An asparagine in a short strand, just past a charged N-terminal loop, is the most distinctive residue of this site on a phage tail assembly protein from Piscirickettsiaceae. The binder is a nanobody (VHH), numbered sequentially along its chain. Nothing here has been tested at the bench, and all structures and changes in binding come from computation.

Target sequence: MAKADERMKNVVLPTPQKIGGEKVESITLRKPFSGELRGLSVLDVVKMQVDTLATLMPRITTPSITPEEFATLEPENLAELSMEIAGFFTGEKSRKT

Starting nanobody: QVQLVESGGGLVQAGGSLRLSCAASGRTLSILVVGWFRQAPGKEREFVAAIIRNDGRTYYADSVKGRFTISRDNAKNTVYLQMNSLKPEDTAVYYCAADNYLYFELTADNFDYWGQGTQVTVSS

In the starting model, the nanobody's CDR3 forms backbone hydrogen bonds with the target's A2, A4, M8 and N10, with CDR1 and CDR2 alongside. All mutations are in the nanobody. Each candidate is compared with the parent, the best design so far, and its mutations are carried forward only if it improves on that parent.

For the L29E, L102Q, L106Q candidate, predicted affinity declines sharply. In the parent, CDR1's L29 bonds through its backbone to target N10, while CDR3's L102 and L106 pair with the backbone of target M8 and A2. The candidate cannot be placed reliably. L102 also rests against target A4 and M8, a nonpolar patch that may suit glutamine poorly.

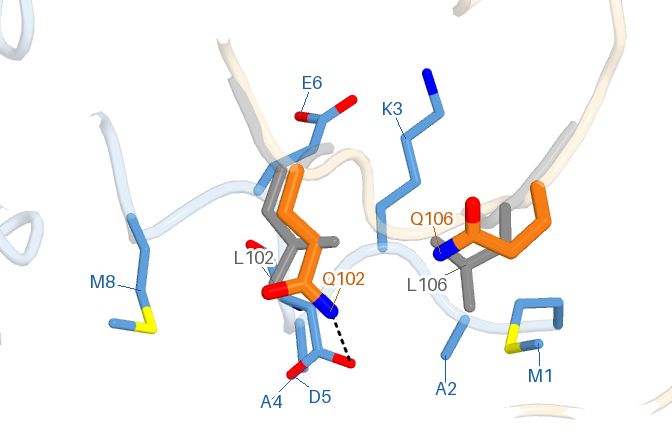
L102Q and L106Q near target A2, A4 and M8, with old side chains gray, new ones orange and target residues blue. Only one of the repeated predictions is pictured each time, with dashes for its possible hydrogen bonds; the description keeps to bonds found in a majority of the models.

One would expect the Y101S, L102M, D112K candidate to bind far more weakly than the parent. Its position on the target is uncertain. Serine removes a CDR3 ring that lies against target R7, K9 and F88, and methionine replaces the branched leucine beside target M8. Lysine at 112 puts a positive charge where aspartate meets target K96, which may be repulsive.

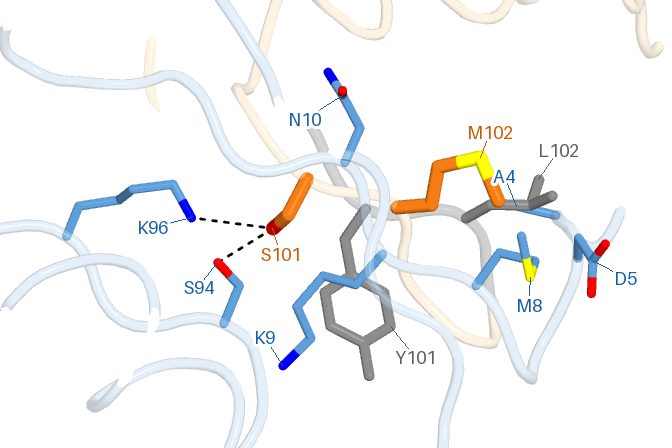
Y101S and L102M with target A4, M8, K9 and N10.

Together, Y59M, N100V and Y103D are expected to weaken binding greatly. The parent's Y59, in CDR2, covers target K3 and A4, N100 pairs with the backbone of target N10, and Y103 leans on target R95. Both rings are removed and no dependable arrangement emerges, so the cause cannot be narrowed to one mutation.

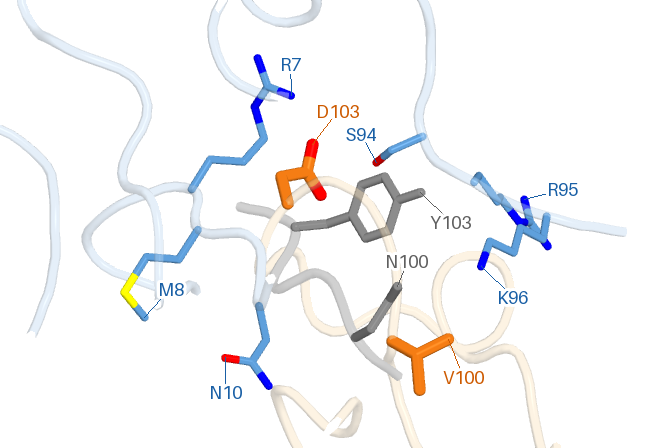
N100V and Y103D, laid onto the parent's pose, near target N10 and R95.

For Y101E with N110F, the predicted result is a large loss relative to the parent. Glutamate might seem to suit target R7 and K9, which Y101 touches, but the model finds no settled binding mode. The other CDR3 mutation puts a bulky ring where N110 only grazes target R95.

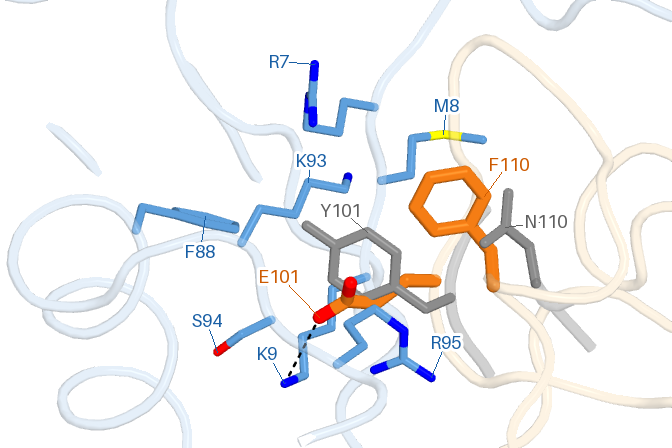
Y101E and N110F with target R7, K9, F88 and R95.

As a result of L29R, Y101A and F104Y, predicted affinity is gained, and this candidate becomes the parent. R29 keeps the backbone bond to target N10 and adds a salt bridge with target E25. A101 retains only the contact with target K9, so the ring there is dispensable in this combination. Y104 keeps its backbone pairing with target A4 but now lies against E6 and R7 instead of K3 and A4.

Elsewhere, the nanobody's S30 gains a backbone bond to target N10 as L32 loses touch with that residue, and Y59 gains a hydrogen bond to target D5. The new polar contacts plausibly contribute, although no mutation is tested alone.

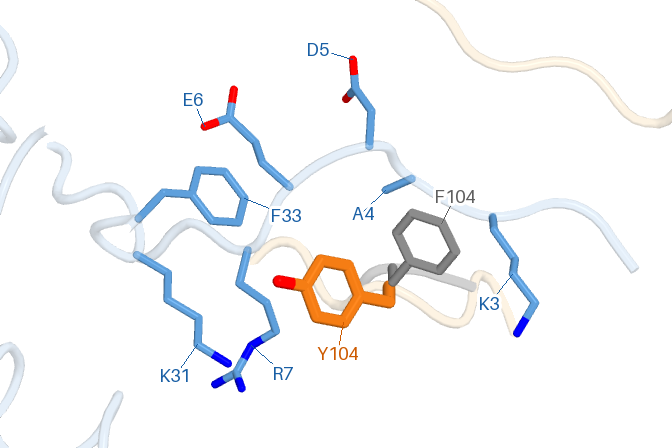
F104Y with target K3, A4, D5, E6 and R7.

With R29K, L106F and F111V, the modelled affinity falls steeply. Lysine preserves the charge facing target E25, though with less reach and fewer hydrogen-bond donors than arginine. Phenylalanine enlarges a residue set against target A2 and K3, and valine shrinks one that just brushes target R95. The complex is too uncertain to show which matters.

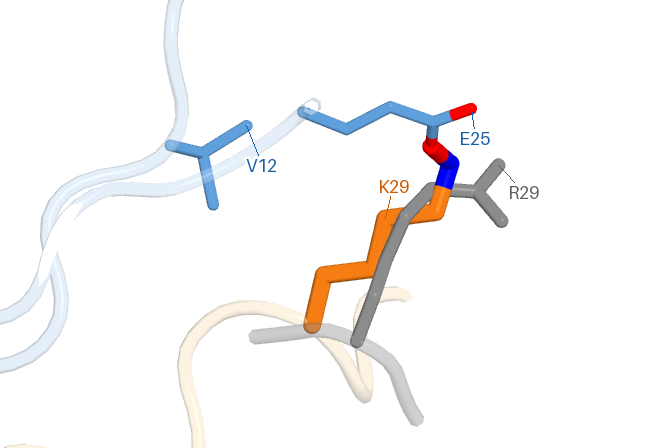
R29K with target V12 and E25.

Compared with the parent, the Y59R, Y103G, D109E candidate is expected to bind much less tightly. In the parent, Y59 bonds to target D5, Y103 lies among target R7, S94 and R95, and the backbone of D109 bonds to target R95. Arginine could in principle pair with D5, but no credible complex results. Losing both rings may leave CDR2 and CDR3 poorly supported.

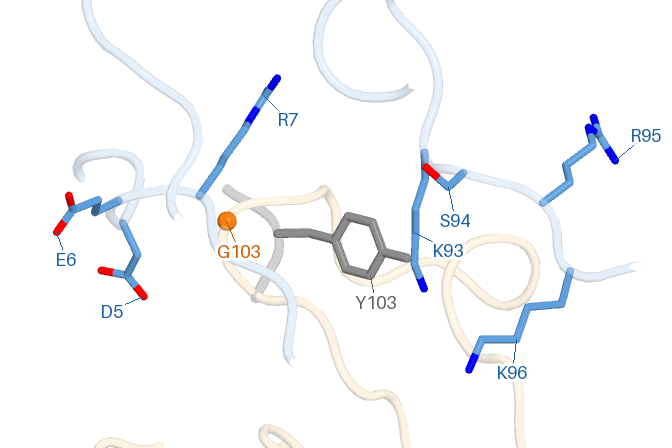
Y103G with target R7, S94 and R95.

A101W, L106D and N110Q are predicted to weaken binding substantially. Tryptophan adds great bulk beside target K9, aspartate replaces leucine's nonpolar contact with target A2 and K3, and glutamine lengthens a residue whose backbone bonds to target R95. The candidate has no trustworthy placement, so its new contacts are unknown.

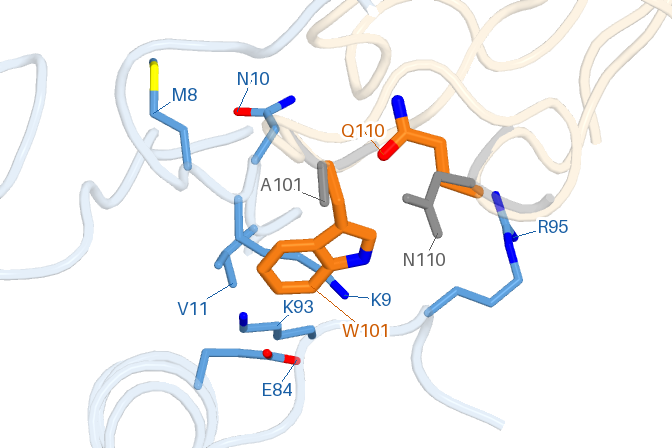
A101W and N110Q, superimposed on the parent's pose, near target K9 and R95.

The computed result for S30H, Y59F and Y104Q is a large loss against the parent. H30 touches target V12 in place of serine's backbone bond to N10. F59 still covers target A4 but lacks the hydroxyl that bonds to D5. Q104 keeps its backbone pairing with A4 while losing contact with target E6 and R7, which suggests that the ring supplies useful surface.

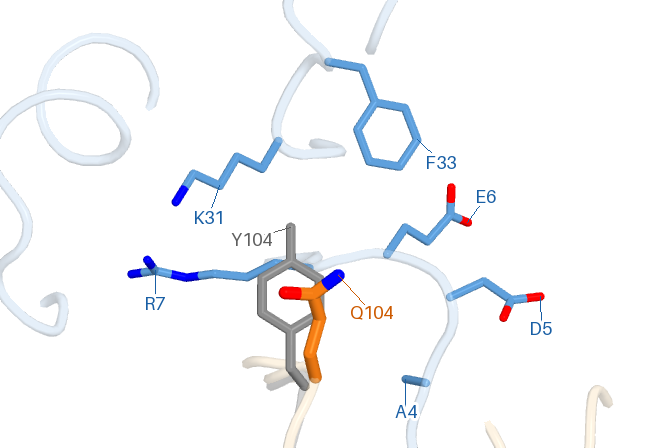
Y104Q with target A4, E6 and R7.

Through R29N, L32W and L102F, much of the predicted affinity is lost. Asparagine cannot form the salt bridge with target E25. The two leucines, in CDR1 and CDR3, both touch target M8, and larger aromatic side chains may crowd it, although the model gives no reliable structure to confirm this.

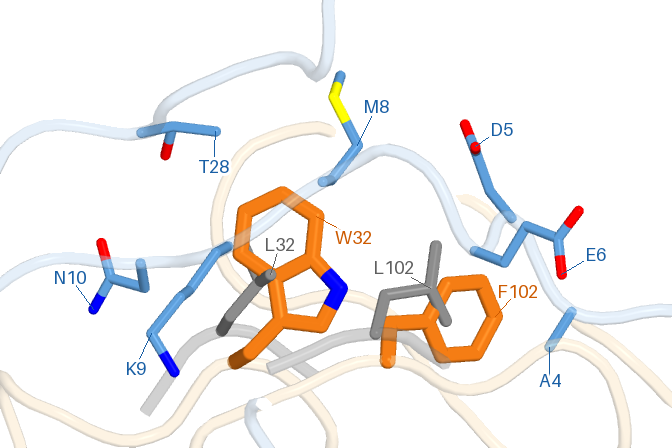
L102F and L32W with target A4, M8, K9 and N10.

For the Y59F, L102E candidate, predicted affinity drops markedly. E102 gives up leucine's side-chain contact with target A4 and M8 for a salt bridge and an added backbone bond with R7, and the nanobody shifts. F59 loses steady contact, framework F47 leaves target A2, and CDR2 loses its links from N54 to target T28 and from R57 to target D5. R57 ends up near the like charge of target R7. The new salt bridge apparently cannot make up for the displaced interface.

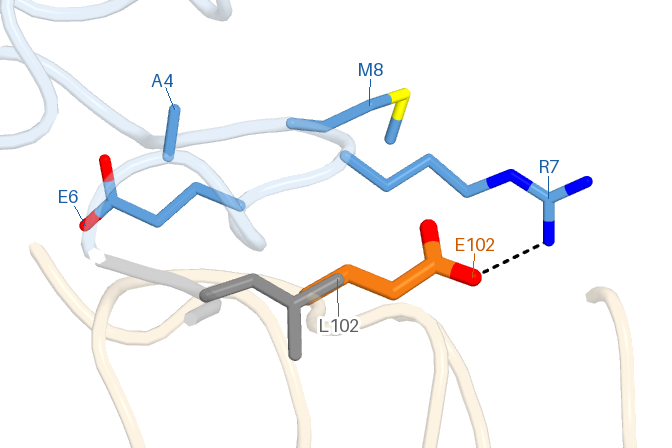
L102E with target A4, E6, R7 and M8.

One would expect A101Y with Y104K to bind far less tightly than the parent. The first mutation restores the starting tyrosine beside target K9. The second replaces the ring against target E6 and R7 with a flexible, positive chain that could attract one but repel the other. The binding geometry is left unresolved.

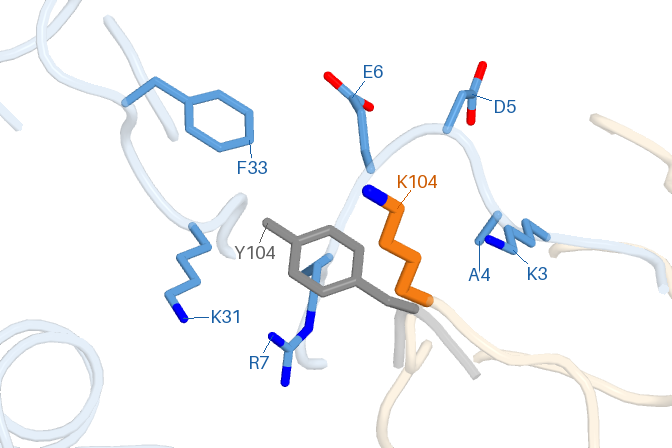
Y104K with target A4, D5, E6 and R7.

S30R, Y103F and Y104W are expected to weaken binding considerably. Like histidine before it, R30 touches target V12 and loses the backbone bond to N10. F103 keeps target R7 but trades S94 and R95 for K93. W104 reproduces the contacts of tyrosine, so the visible changes lie at 30 and 103, though these may not explain so large a drop.

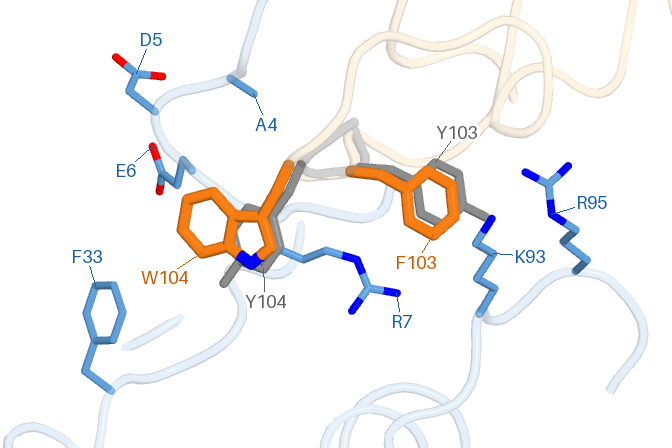
Y104W and Y103F with target E6, R7, K93 and R95.

For N54I with R57T, the predicted result is a gain, and this candidate becomes the parent. In CDR2, isoleucine exchanges a hydrogen bond to target T28 for close contact with T28 and T62, whose methyl groups may suit a nonpolar partner. T57 gives up arginine's salt bridges with target D5 and E6 and makes no lasting contact. Meanwhile, the nanobody's L32, Y104 and D112 gain contact with target T28, D5 and K96, respectively. Closer packing may outweigh the lost charge pairs, but the two mutations are not separated.

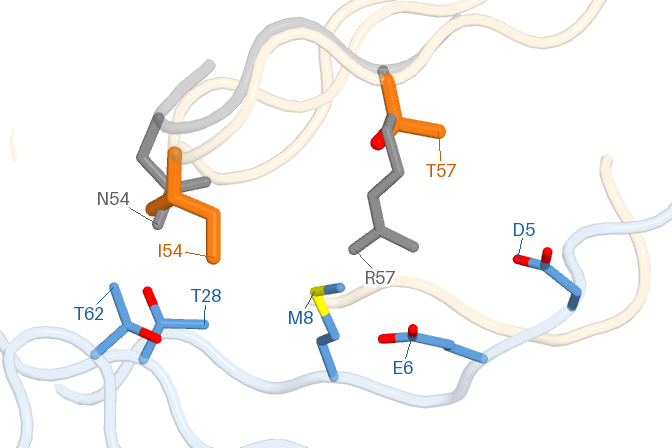
N54I and R57T with target D5, E6, T28 and T62.

As a result of Y103G, E105D and L106F, modelled affinity is lost. Tyrosine at 103 rests against target R7 and K96, whereas glycine only skims A4, E6 and R7. D105 trades contact with target S94 for a salt bridge with K3, F106 adds target A4 to A2 and K3, and the nanobody's D62 bonds to the backbone of target M1. These additions seem not to offset the missing ring and the loss of Y59's bond to target D5.

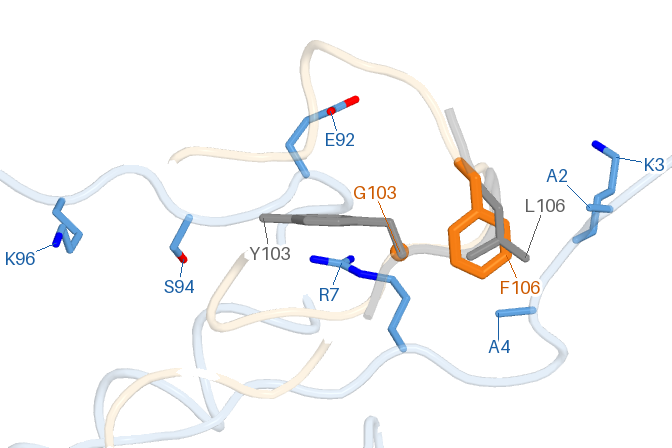
Y103G and L106F with target A2, K3, A4, R7 and K96.

For the Y59F, Y104F candidate, computed affinity declines sharply. Each mutation removes only a hydroxyl. F104 keeps the contacts with target A4, D5, E6 and R7, and F59 still covers A4, but its hydrogen bond to D5 is gone. That bond is the likeliest explanation, consistent with the other Y59F candidates, although a role for the Y104 hydroxyl cannot be excluded.

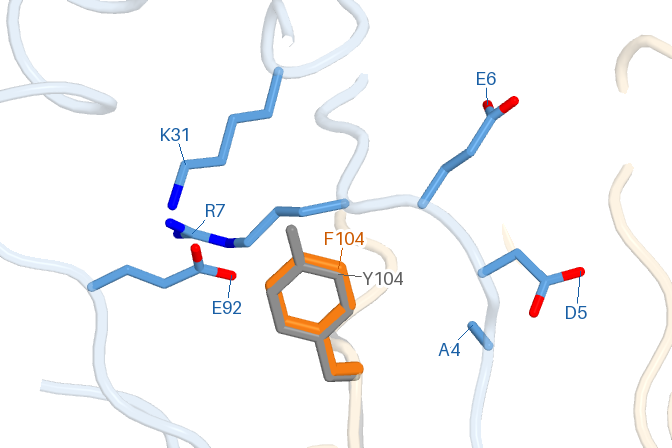
Y104F with target A4, D5, E6 and R7.

The L32R, N100I candidate would be expected to bind much more weakly than the parent. Arginine brings a charge to the spot where leucine nestles against target M8 and T28. Isoleucine, like the earlier valine, puts a branched nonpolar side chain on the residue that pairs with target N10. Either could disturb the fit, and the model cannot position the candidate with confidence.

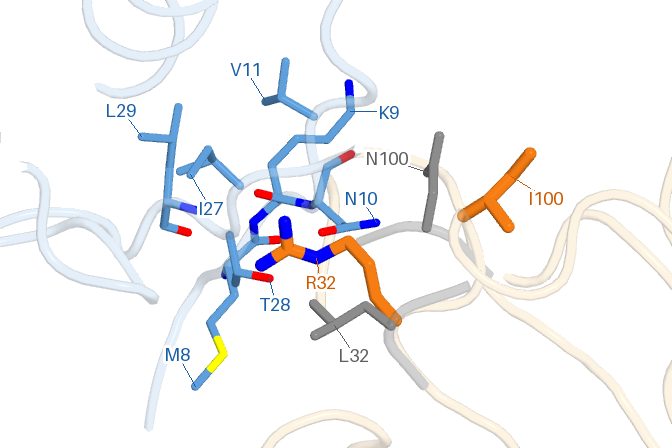
L32R and N100I, overlaid on the parent's pose, near target M8, N10 and T28.

R29L, Y103G and N110D are predicted to weaken binding greatly. L29 still reaches target N10 and E25 but cannot form the salt bridge. G103 replaces the ring's contact with target R7 and K96 with a backbone bond to R7. D110 bonds through its backbone to target K3, abandoning asparagine's bonds to the backbone of S94 and K96. The nanobody also loses the links from L32 to target T28, I54 to target T62 and Y59 to target D5, suggesting a general loosening.

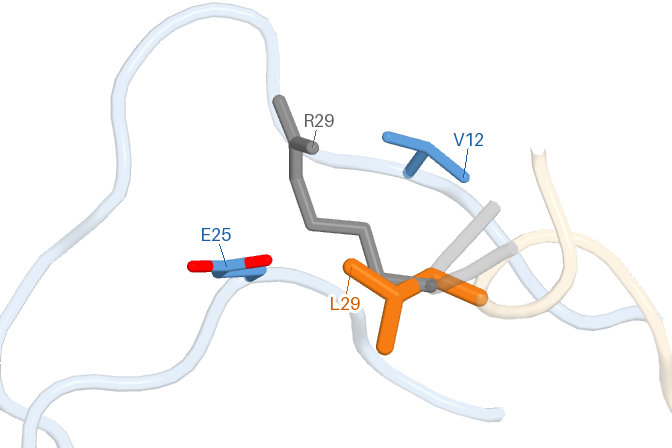
R29L with target V12 and E25.

The best design overall carries L29R, N54I, R57T, Y101A and F104Y. It is predicted to bind more tightly than the starting nanobody, with moderate confidence in the modelled interface.

Final nanobody: QVQLVESGGGLVQAGGSLRLSCAASGRTRSILVVGWFRQAPGKEREFVAAIIRIDGTTYYADSVKGRFTISRDNAKNTVYLQMNSLKPEDTAVYYCAADNALYYELTADNFDYWGQGTQVTVSS

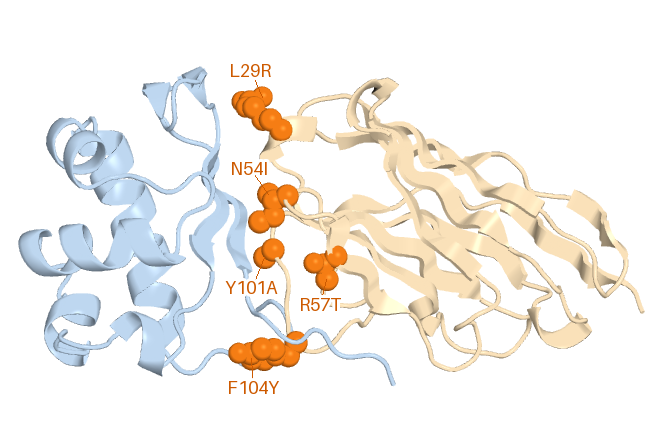
The whole final complex, with the target pale blue, the nanobody pale orange and side chains that differ from the start as orange spheres.

The predictions favor a CDR3 that pairs its backbone with the target's N-terminal stretch, through N100 to target N10, L102 to M8 and Y104 to A4. Around this core they favor leucines at 32, 102 and 106, alanine at 101, and tyrosines at 103 and 104. In CDR1 and CDR2, they favor arginine at 29 facing target E25, serine at 30 by N10, isoleucine at 54 against T28 and T62 (together with threonine at 57), and a tyrosine at 59 whose hydroxyl reaches D5. The target's R95 and K96 are met by the nanobody's aspartates at 99, 109 and 112, with N110 bonding to the nearby backbone.

The predictions disfavor charged or aromatic replacements for the leucines around target M8, large side chains at 30, branched nonpolar ones at 100, loss of the rings at 103 and 104, and loss of the hydroxyl at 59. Because every candidate combines mutations, these preferences are inferred from groups of changes, and none is established for a single position.